Designing a minibinder for a bacterial PC4 domain protein

The target is a protein from Eubacteriales that contains a transcriptional coactivator p15 (PC4) C-terminal domain. The sequence used here may cover just one domain of it.

Target sequence: MAQTQFEIVRHLHSFPIVEGAKYQKEVNLVSWYGKEPKYDIRGWSEEQGYKKPGRGISLSEEEFRELISIGEDLLY

The starting binder, a helical protein of 84 residues: SLKELLSEFASKLIDFFNAEDAKPVLEEIAETDDPEEAKKIADKAYDEAMESDDENADKMATAIIVFLLFYKIAWRLLEKKKKQ

Predicted starting complex, target first:
Amino acid sequence: MAQTQFEIVRHLHSFPIVEGAKYQKEVNLVSWYGKEPKYDIRGWSEEQGYKKPGRGISLSEEEFRELISIGEDLLY
Amino acid sequence: SLKELLSEFASKLIDFFNAEDAKPVLEEIAETDDPEEAKKIADKAYDEAMESDDENADKMATAIIVFLLFYKIAWRLLEKKKKQ
């Protein structure tokens, strides 16, 4: 049962790299186990060229918009 | 002020993710005047959460990484407000 755990469908954003940090923080569209892609905010480590997912969250488009709206409320 | 804005972001993120355990770290980041130092604090805390067995570690790590996004936004806003 060799199912791909994740597939980064689209890269959206990388936060700046800090020397010594083990995880690169990113925002992506990710398909988990072949499911419909969702917004994903997560740290990623790398082992010999292979991306390894850290902890984070997978959000529907509606949930992602709600999260972003927090910042928009403060802008206006 | 920047600290008040960041504290408001932190409170909303803690509520959104139910991540009360992240509050001390987010407040430390909010009080930091240097974006590079703030990023180092956040990355250290994220790495620690990744090593944690705490059932809330996912929420904590998530709150930290999302707060970094808003930290960048808040610094951009601060630069605009200097011209008021």

The target's site spans strands (including K25, I41 to G43 and G54 to I57), a loop (F15 to Y23) and a largely hydrophobic helix face (E63 to L75). All structures and binding changes here are computational predictions, not experimental observations.

Each design mutates the parent sequence, meaning the best binder so far. Residues belong to the binder unless marked as the target's.

Problem: Is K59->R bad news for binding?

Solution: No, the prediction is neutral, and the parent sequence stays. Neither lysine nor arginine at this helix 4 position keeps steady contact with the target. A new contact between K72 and target H13 brings no clear benefit.

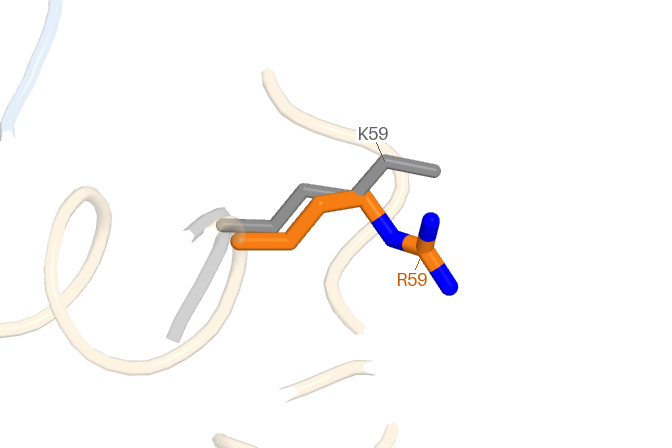
K59->R, with the old side chain gray and the new one orange; target residues, blue in close-ups, are too distant to appear here. Dashes in these pictures mark polar contacts in a single prediction; only those that persist from model to model count as bonds in the text.

Problem: How does I65->Q affect recognition of the target?

Solution: Predicted recognition suffers greatly, so I65 stays. From helix 4, it rests against target K25, I41 and R42. The glutamine variant cannot be placed reliably on the target, plausibly because burying a polar amide on this patch is costly.

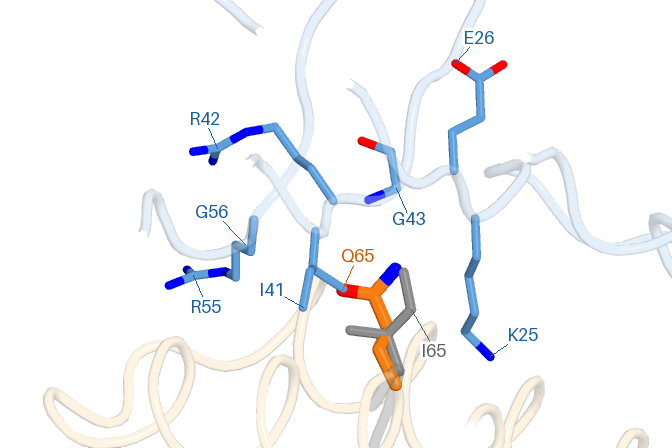
I65->Q beside target K25, I41 and R42.

Problem: Should I expect D47->E to leave binding intact, or change it?

Solution: Expect a change for the better; E47 joins the parent sequence. On helix 3, aspartate hydrogen-bonds to the backbone of target K22, whereas glutamate lies against target Y23. Its extra methylene probably supplies useful reach at the same charge. Meanwhile, I65 replaces L68 against target F15.

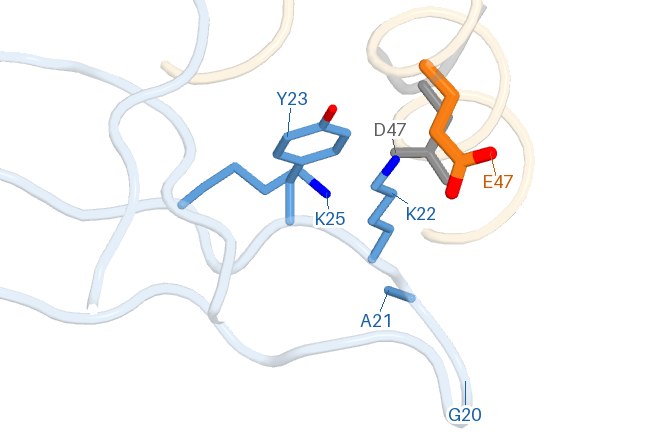
D47->E near target K22 and Y23.

Problem: With T62->A and K72->R, does the binder hold on as well as before?

Solution: Yes, and even better in the model, so both helix 4 mutations carry forward. A62 still touches target I57 but gives up threonine's hydrogen bond to its backbone, and R72 meets target P16 as lysine does. Elsewhere, F16 gains target L59 and K39 gains target V18, while E47 and D58 lose some packing. Neither mutation can be credited alone.

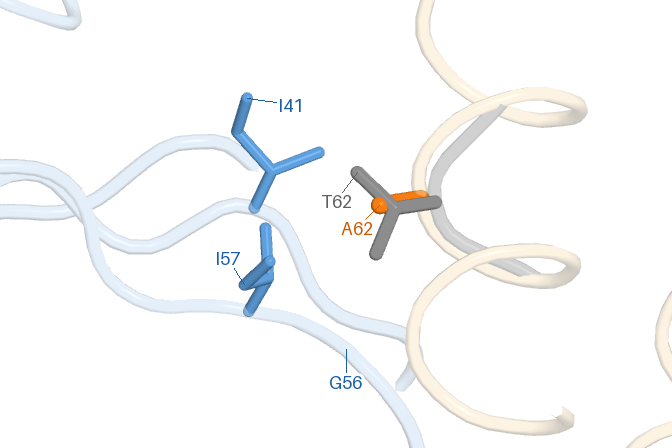
T62->A beside target I41, G56 and I57.

Problem: True or false: combining D43->N, Y46->E, D58->P and R72->Y weakens the binder.

Solution: True, predicted binding weakens, and the design is dropped. Y46 fits against target Y23, K25, G43 and R55 and hydrogen-bonds to the backbone of the last two. E46 keeps only target K25, forming a salt bridge. N43 and P58 give up salt bridges to target K25 and R55 respectively, while Y72 stays on target P16. Losing the ring at 46 is a likely cost, though it is not isolated.

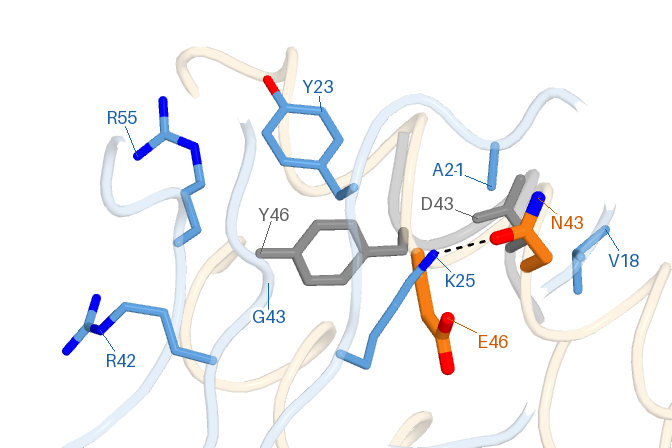
Y46->E and D43->N among target Y23, K25, G43 and R55.

Problem: Do E8->W, D43->W, L69->A and F70->M together enhance binding?

Solution: No, they reduce predicted binding and are discarded. W8 adds target D73 and M70 adds target L74, but W43 cannot form the salt bridge to target K25, and A69 offers target F15 less surface than leucine. Those losses may outweigh the added packing.

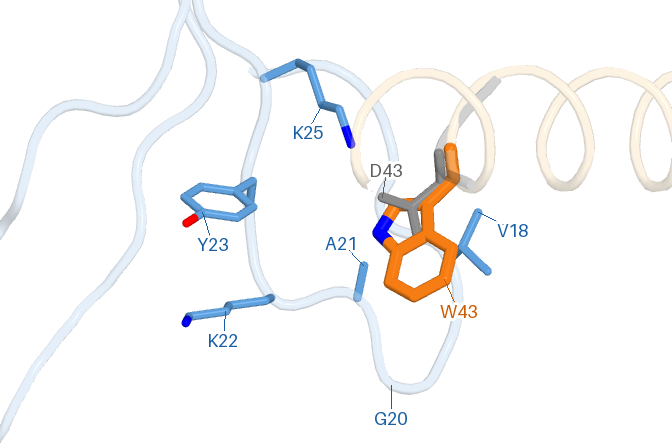
D43->W near target V18, A21 and K25.

Problem: Does F17->H spell trouble for binding?

Solution: Yes, modelled binding suffers, so F17 stays. This helix 1 phenylalanine spans target I57 and L67; histidine reaches only the former, and neighbouring F16 loses target L59. A smaller, more polar ring seems ill suited to this greasy patch.

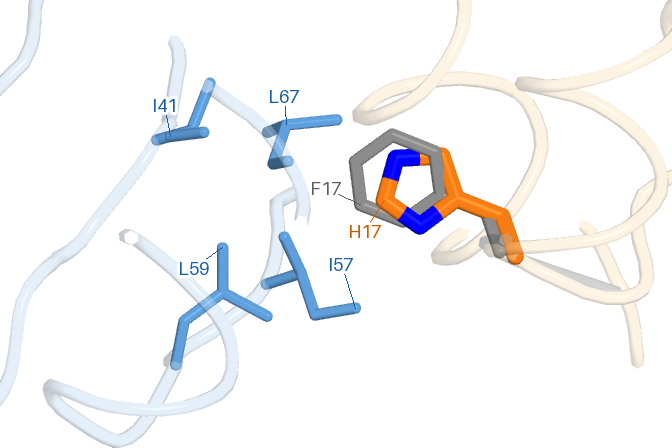
F17->H beside target I57, L59 and L67.

Problem: What do F9->H, L13->S and L77->F do to recognition?

Solution: Predicted recognition looks essentially the same, and the parent sequence stands. H9 retains target I70 and L74, adding a hydrogen bond to the backbone of the former, and K12 gains a salt bridge to target D73. S13 loses a glancing contact with target L67, while F77 stays on target L75. Gains and losses may cancel.

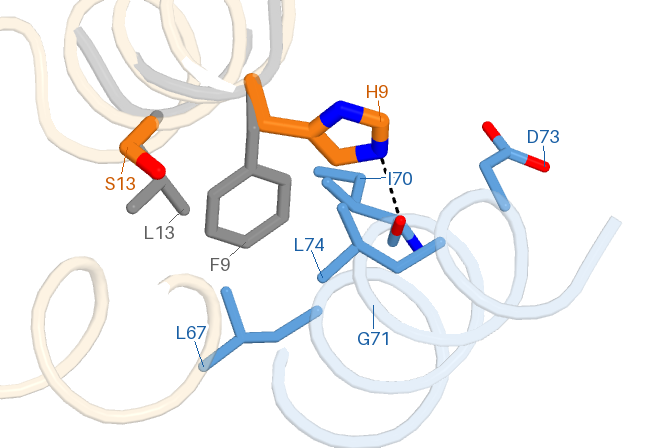
F9->H and L13->S along target L67, I70, D73 and L74.

Problem: Should I expect L13->F, F16->M, F17->A and K39->L to change binding?

Solution: Yes, for the worse by prediction, so none is kept. F16 lies across target L59, E63, E66, L67 and I70, but M16 holds only the last, and A17 loses steady contact altogether. F13 against target L67 and L39 against target P16 apparently cannot replace the missing rings.

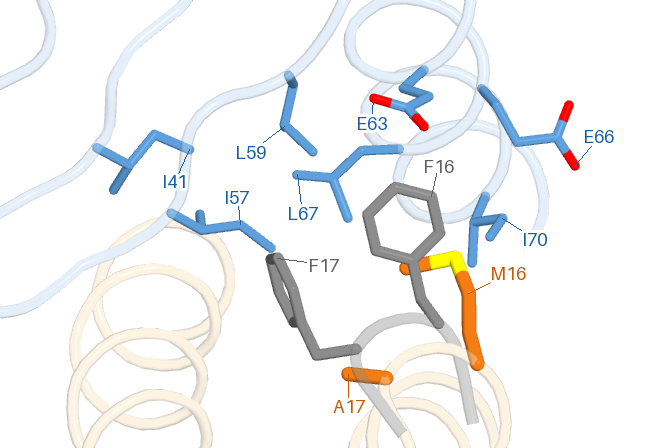
F16->M and F17->A facing target I57, L59, L67 and I70.

Problem: With F16->L, A61->V and A62->V, is the target held as well as before?

Solution: No, the computed hold is far weaker, and the design is set aside. L16 keeps only target L67. The valines still meet target R55 and I57, but K39 and D43 lose their packing against the target's loop. Branched side chains may shift the binder's seating, although that cannot be separated from losing F16.

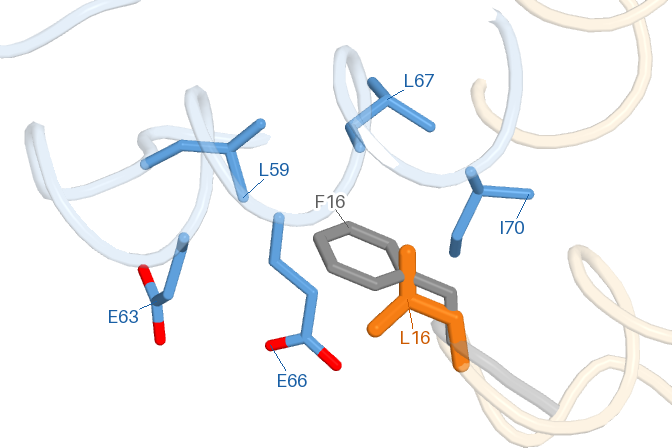
F16->L near target L59, E63, E66, L67 and I70.

Problem: True or false: K39->G, M50->Q and M60->I make a weaker binder.

Solution: False, it is predicted to be stronger, and all three enter the parent sequence. Q50, on helix 3, preserves methionine's packing against target Y23, G54 and R55 and adds backbone-mediated hydrogen bonds with that arginine. G39 only grazes target V18, and position 60 has no steady contact either way. Q50 is thus the likeliest contributor, though unproven.

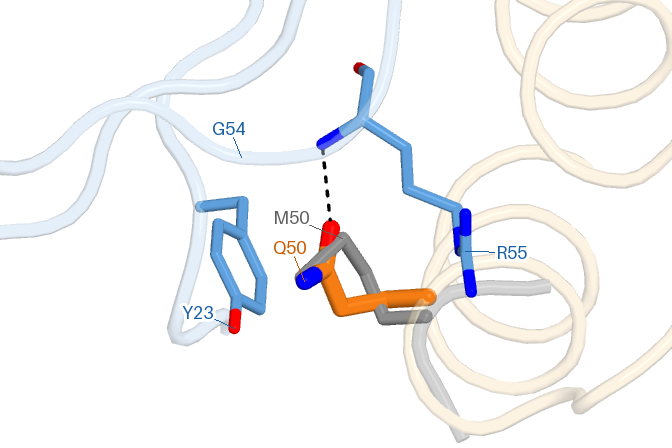
M50->Q beside target Y23, G54 and R55.

Problem: Does D43->Q enhance binding?

Solution: Yes, it enhances predicted binding and is kept. Glutamine stays against target V18 and A21, trades the salt bridge with target K25 for a hydrogen bond, and also bonds to the backbone of target Y23. Its length and its ability to donate hydrogen bonds probably suit this loop. Nearby, E47 settles against target A21 and Y23.

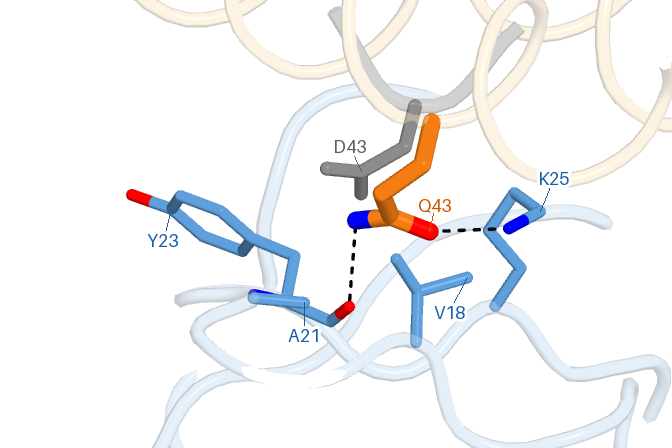
D43->Q among target V18, A21, Y23 and K25.

Problem: Are Q50->M and L77->M bad news for binding?

Solution: Yes, computed binding suffers, and neither is kept. M50 packs as glutamine does but lacks its hydrogen bonds with target R55, while M77 retains target L75 and Y76. This again points to Q50, although F9 and F70 also lose contacts on the target's helix.

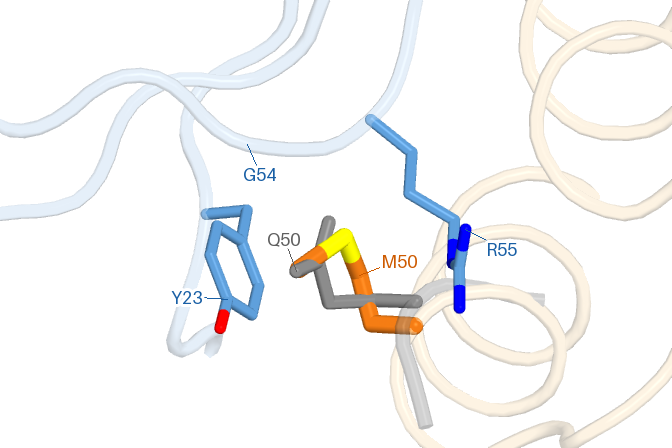
Q50->M next to target Y23, G54 and R55.

Problem: What is the effect of K40->E on recognition?

Solution: Recognition suffers in the model, so K40 stays. Either side chain merely brushes target V18, yet E47, further along helix 3, loses packing on target A21 and K22 and its bond to the backbone of target Y23. The charge reversal may therefore act indirectly.

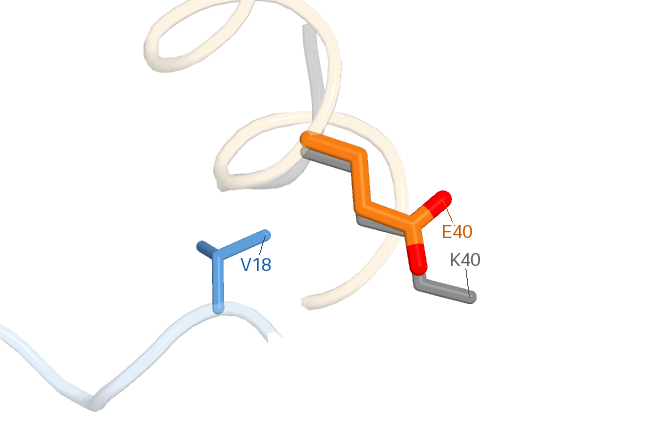
K40->E near target V18.

Problem: Will L5->I leave binding intact, or change it?

Solution: It is expected to leave binding intact, and the parent sequence is unchanged. Leucine rests on target L74, while isoleucine only skims target L74 and L75. This end of helix 1 appears tolerant of a reshaped hydrophobic side chain.

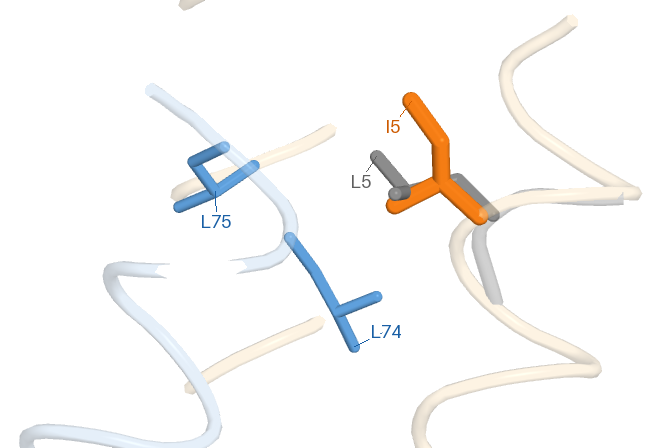
L5->I beside target L74 and L75.

Problem: Does a variant with F9->Y, K12->N and F16->Y hold on just as well?

Solution: No, it is predicted to hold less well and is dropped. Y9 and Y16 hydrogen-bond to the backbone of target L67 and E63 respectively, but Y16 loses target L59 and I70, and N12 loses target L74. The new bonds may not repay the lost hydrophobic packing.

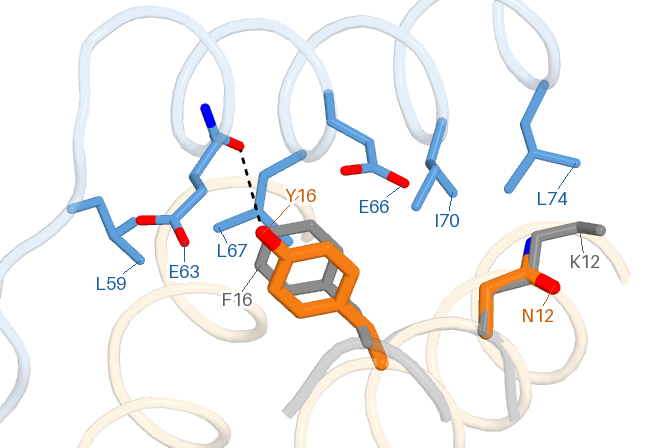
F16->Y and K12->N along target E63, L67, I70 and L74.

Problem: True or false: L5->V, I65->R, L68->H and R72->W together weaken binding.

Solution: True, predicted binding is far weaker, and all are discarded. In the parent sequence, I65 and L68 share target F15, while L5 and R72 touch target L74 and P16. The variant has no dependable bound arrangement to inspect. Burying a charge at 65 is a plausible cause, echoing I65->Q, but the other mutations may contribute.

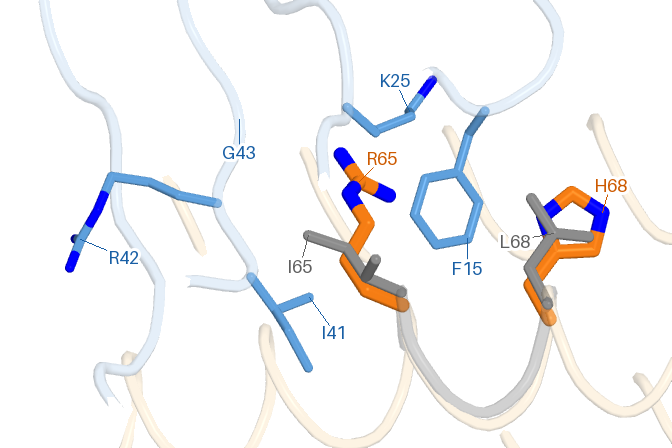
I65->R and L68->H near target F15, K25 and I41.

Problem: Is binding enhanced by L68->M?

Solution: No, modelled binding is reduced, so L68 stays. Both side chains reach from helix 4 to target F15, and the contacts do not explain the difference.

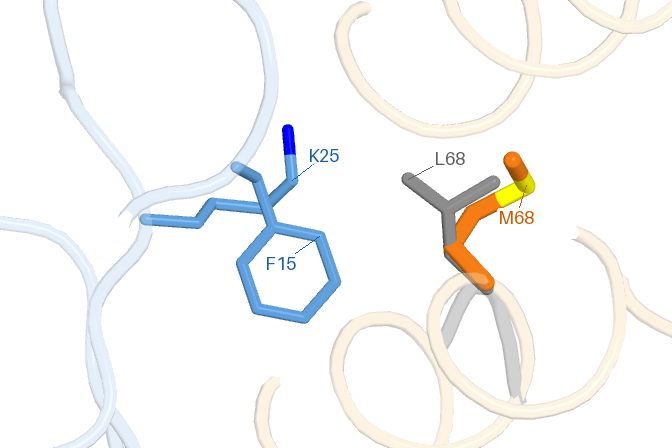
L68->M beside target F15 and K25.

Problem: Do L5->I, F9->I, D21->E and D33->E spell trouble for binding?

Solution: No, predicted binding rises, and all four are kept. I9 keeps target L74 and exchanges target I70 and G71 for target L75, which I73 now also touches as F70 withdraws. I5 stays on target L74, and positions 21 and 33 make no steady contact. Since L5->I alone is neutral, repacking around I9 is a reasonable guess at the cause.

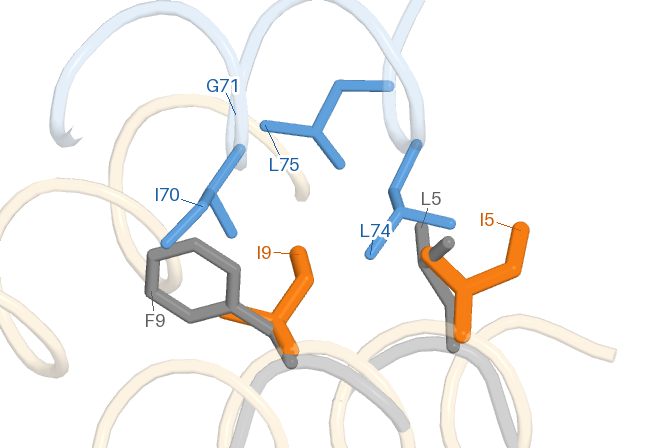
F9->I and L5->I facing target I70, G71, L74 and L75.

This last design is the best overall, predicted to bind far better than the start, with a confidently modelled interface. It carries L5->I, F9->I, D21->E, D33->E, K39->G, D43->Q, D47->E, M50->Q, M60->I, T62->A and K72->R.

Final sequence: SLKEILSEIASKLIDFFNAEEAKPVLEEIAETEDPEEAGKIAQKAYEEAQESDDENADKIAAAIIVFLLFYRIAWRLLEKKKKQ

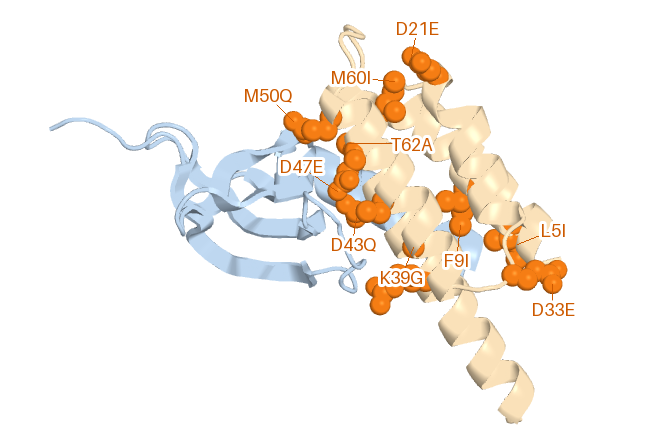
The final complex, with the target pale blue, the binder pale orange and side chains that differ from the start as orange spheres.

The predictions favor a binder with a hydrophobic core to its interface: I65 on the target's strands, L68 on target F15, and phenylalanines at 16 and 17 around target I57 and L67. Positions 5 and 9, near target L74, are more forgiving and accept isoleucine. Along helix 3, they favor long polar side chains that both pack and hydrogen-bond to the target's backbone. Q43 and E47 are each supported by a single mutation, while the case for Y46 and Q50, near target R55, rests on combined changes.

They disfavor polar or charged residues at 65, histidine at 17, methionine at 68 and glutamate at 40. Designs that replace F16 or Y46, or put valines at 61 and 62, also fare worse, though always alongside other mutations. An added hydrogen bond looks most useful when the packing around it survives.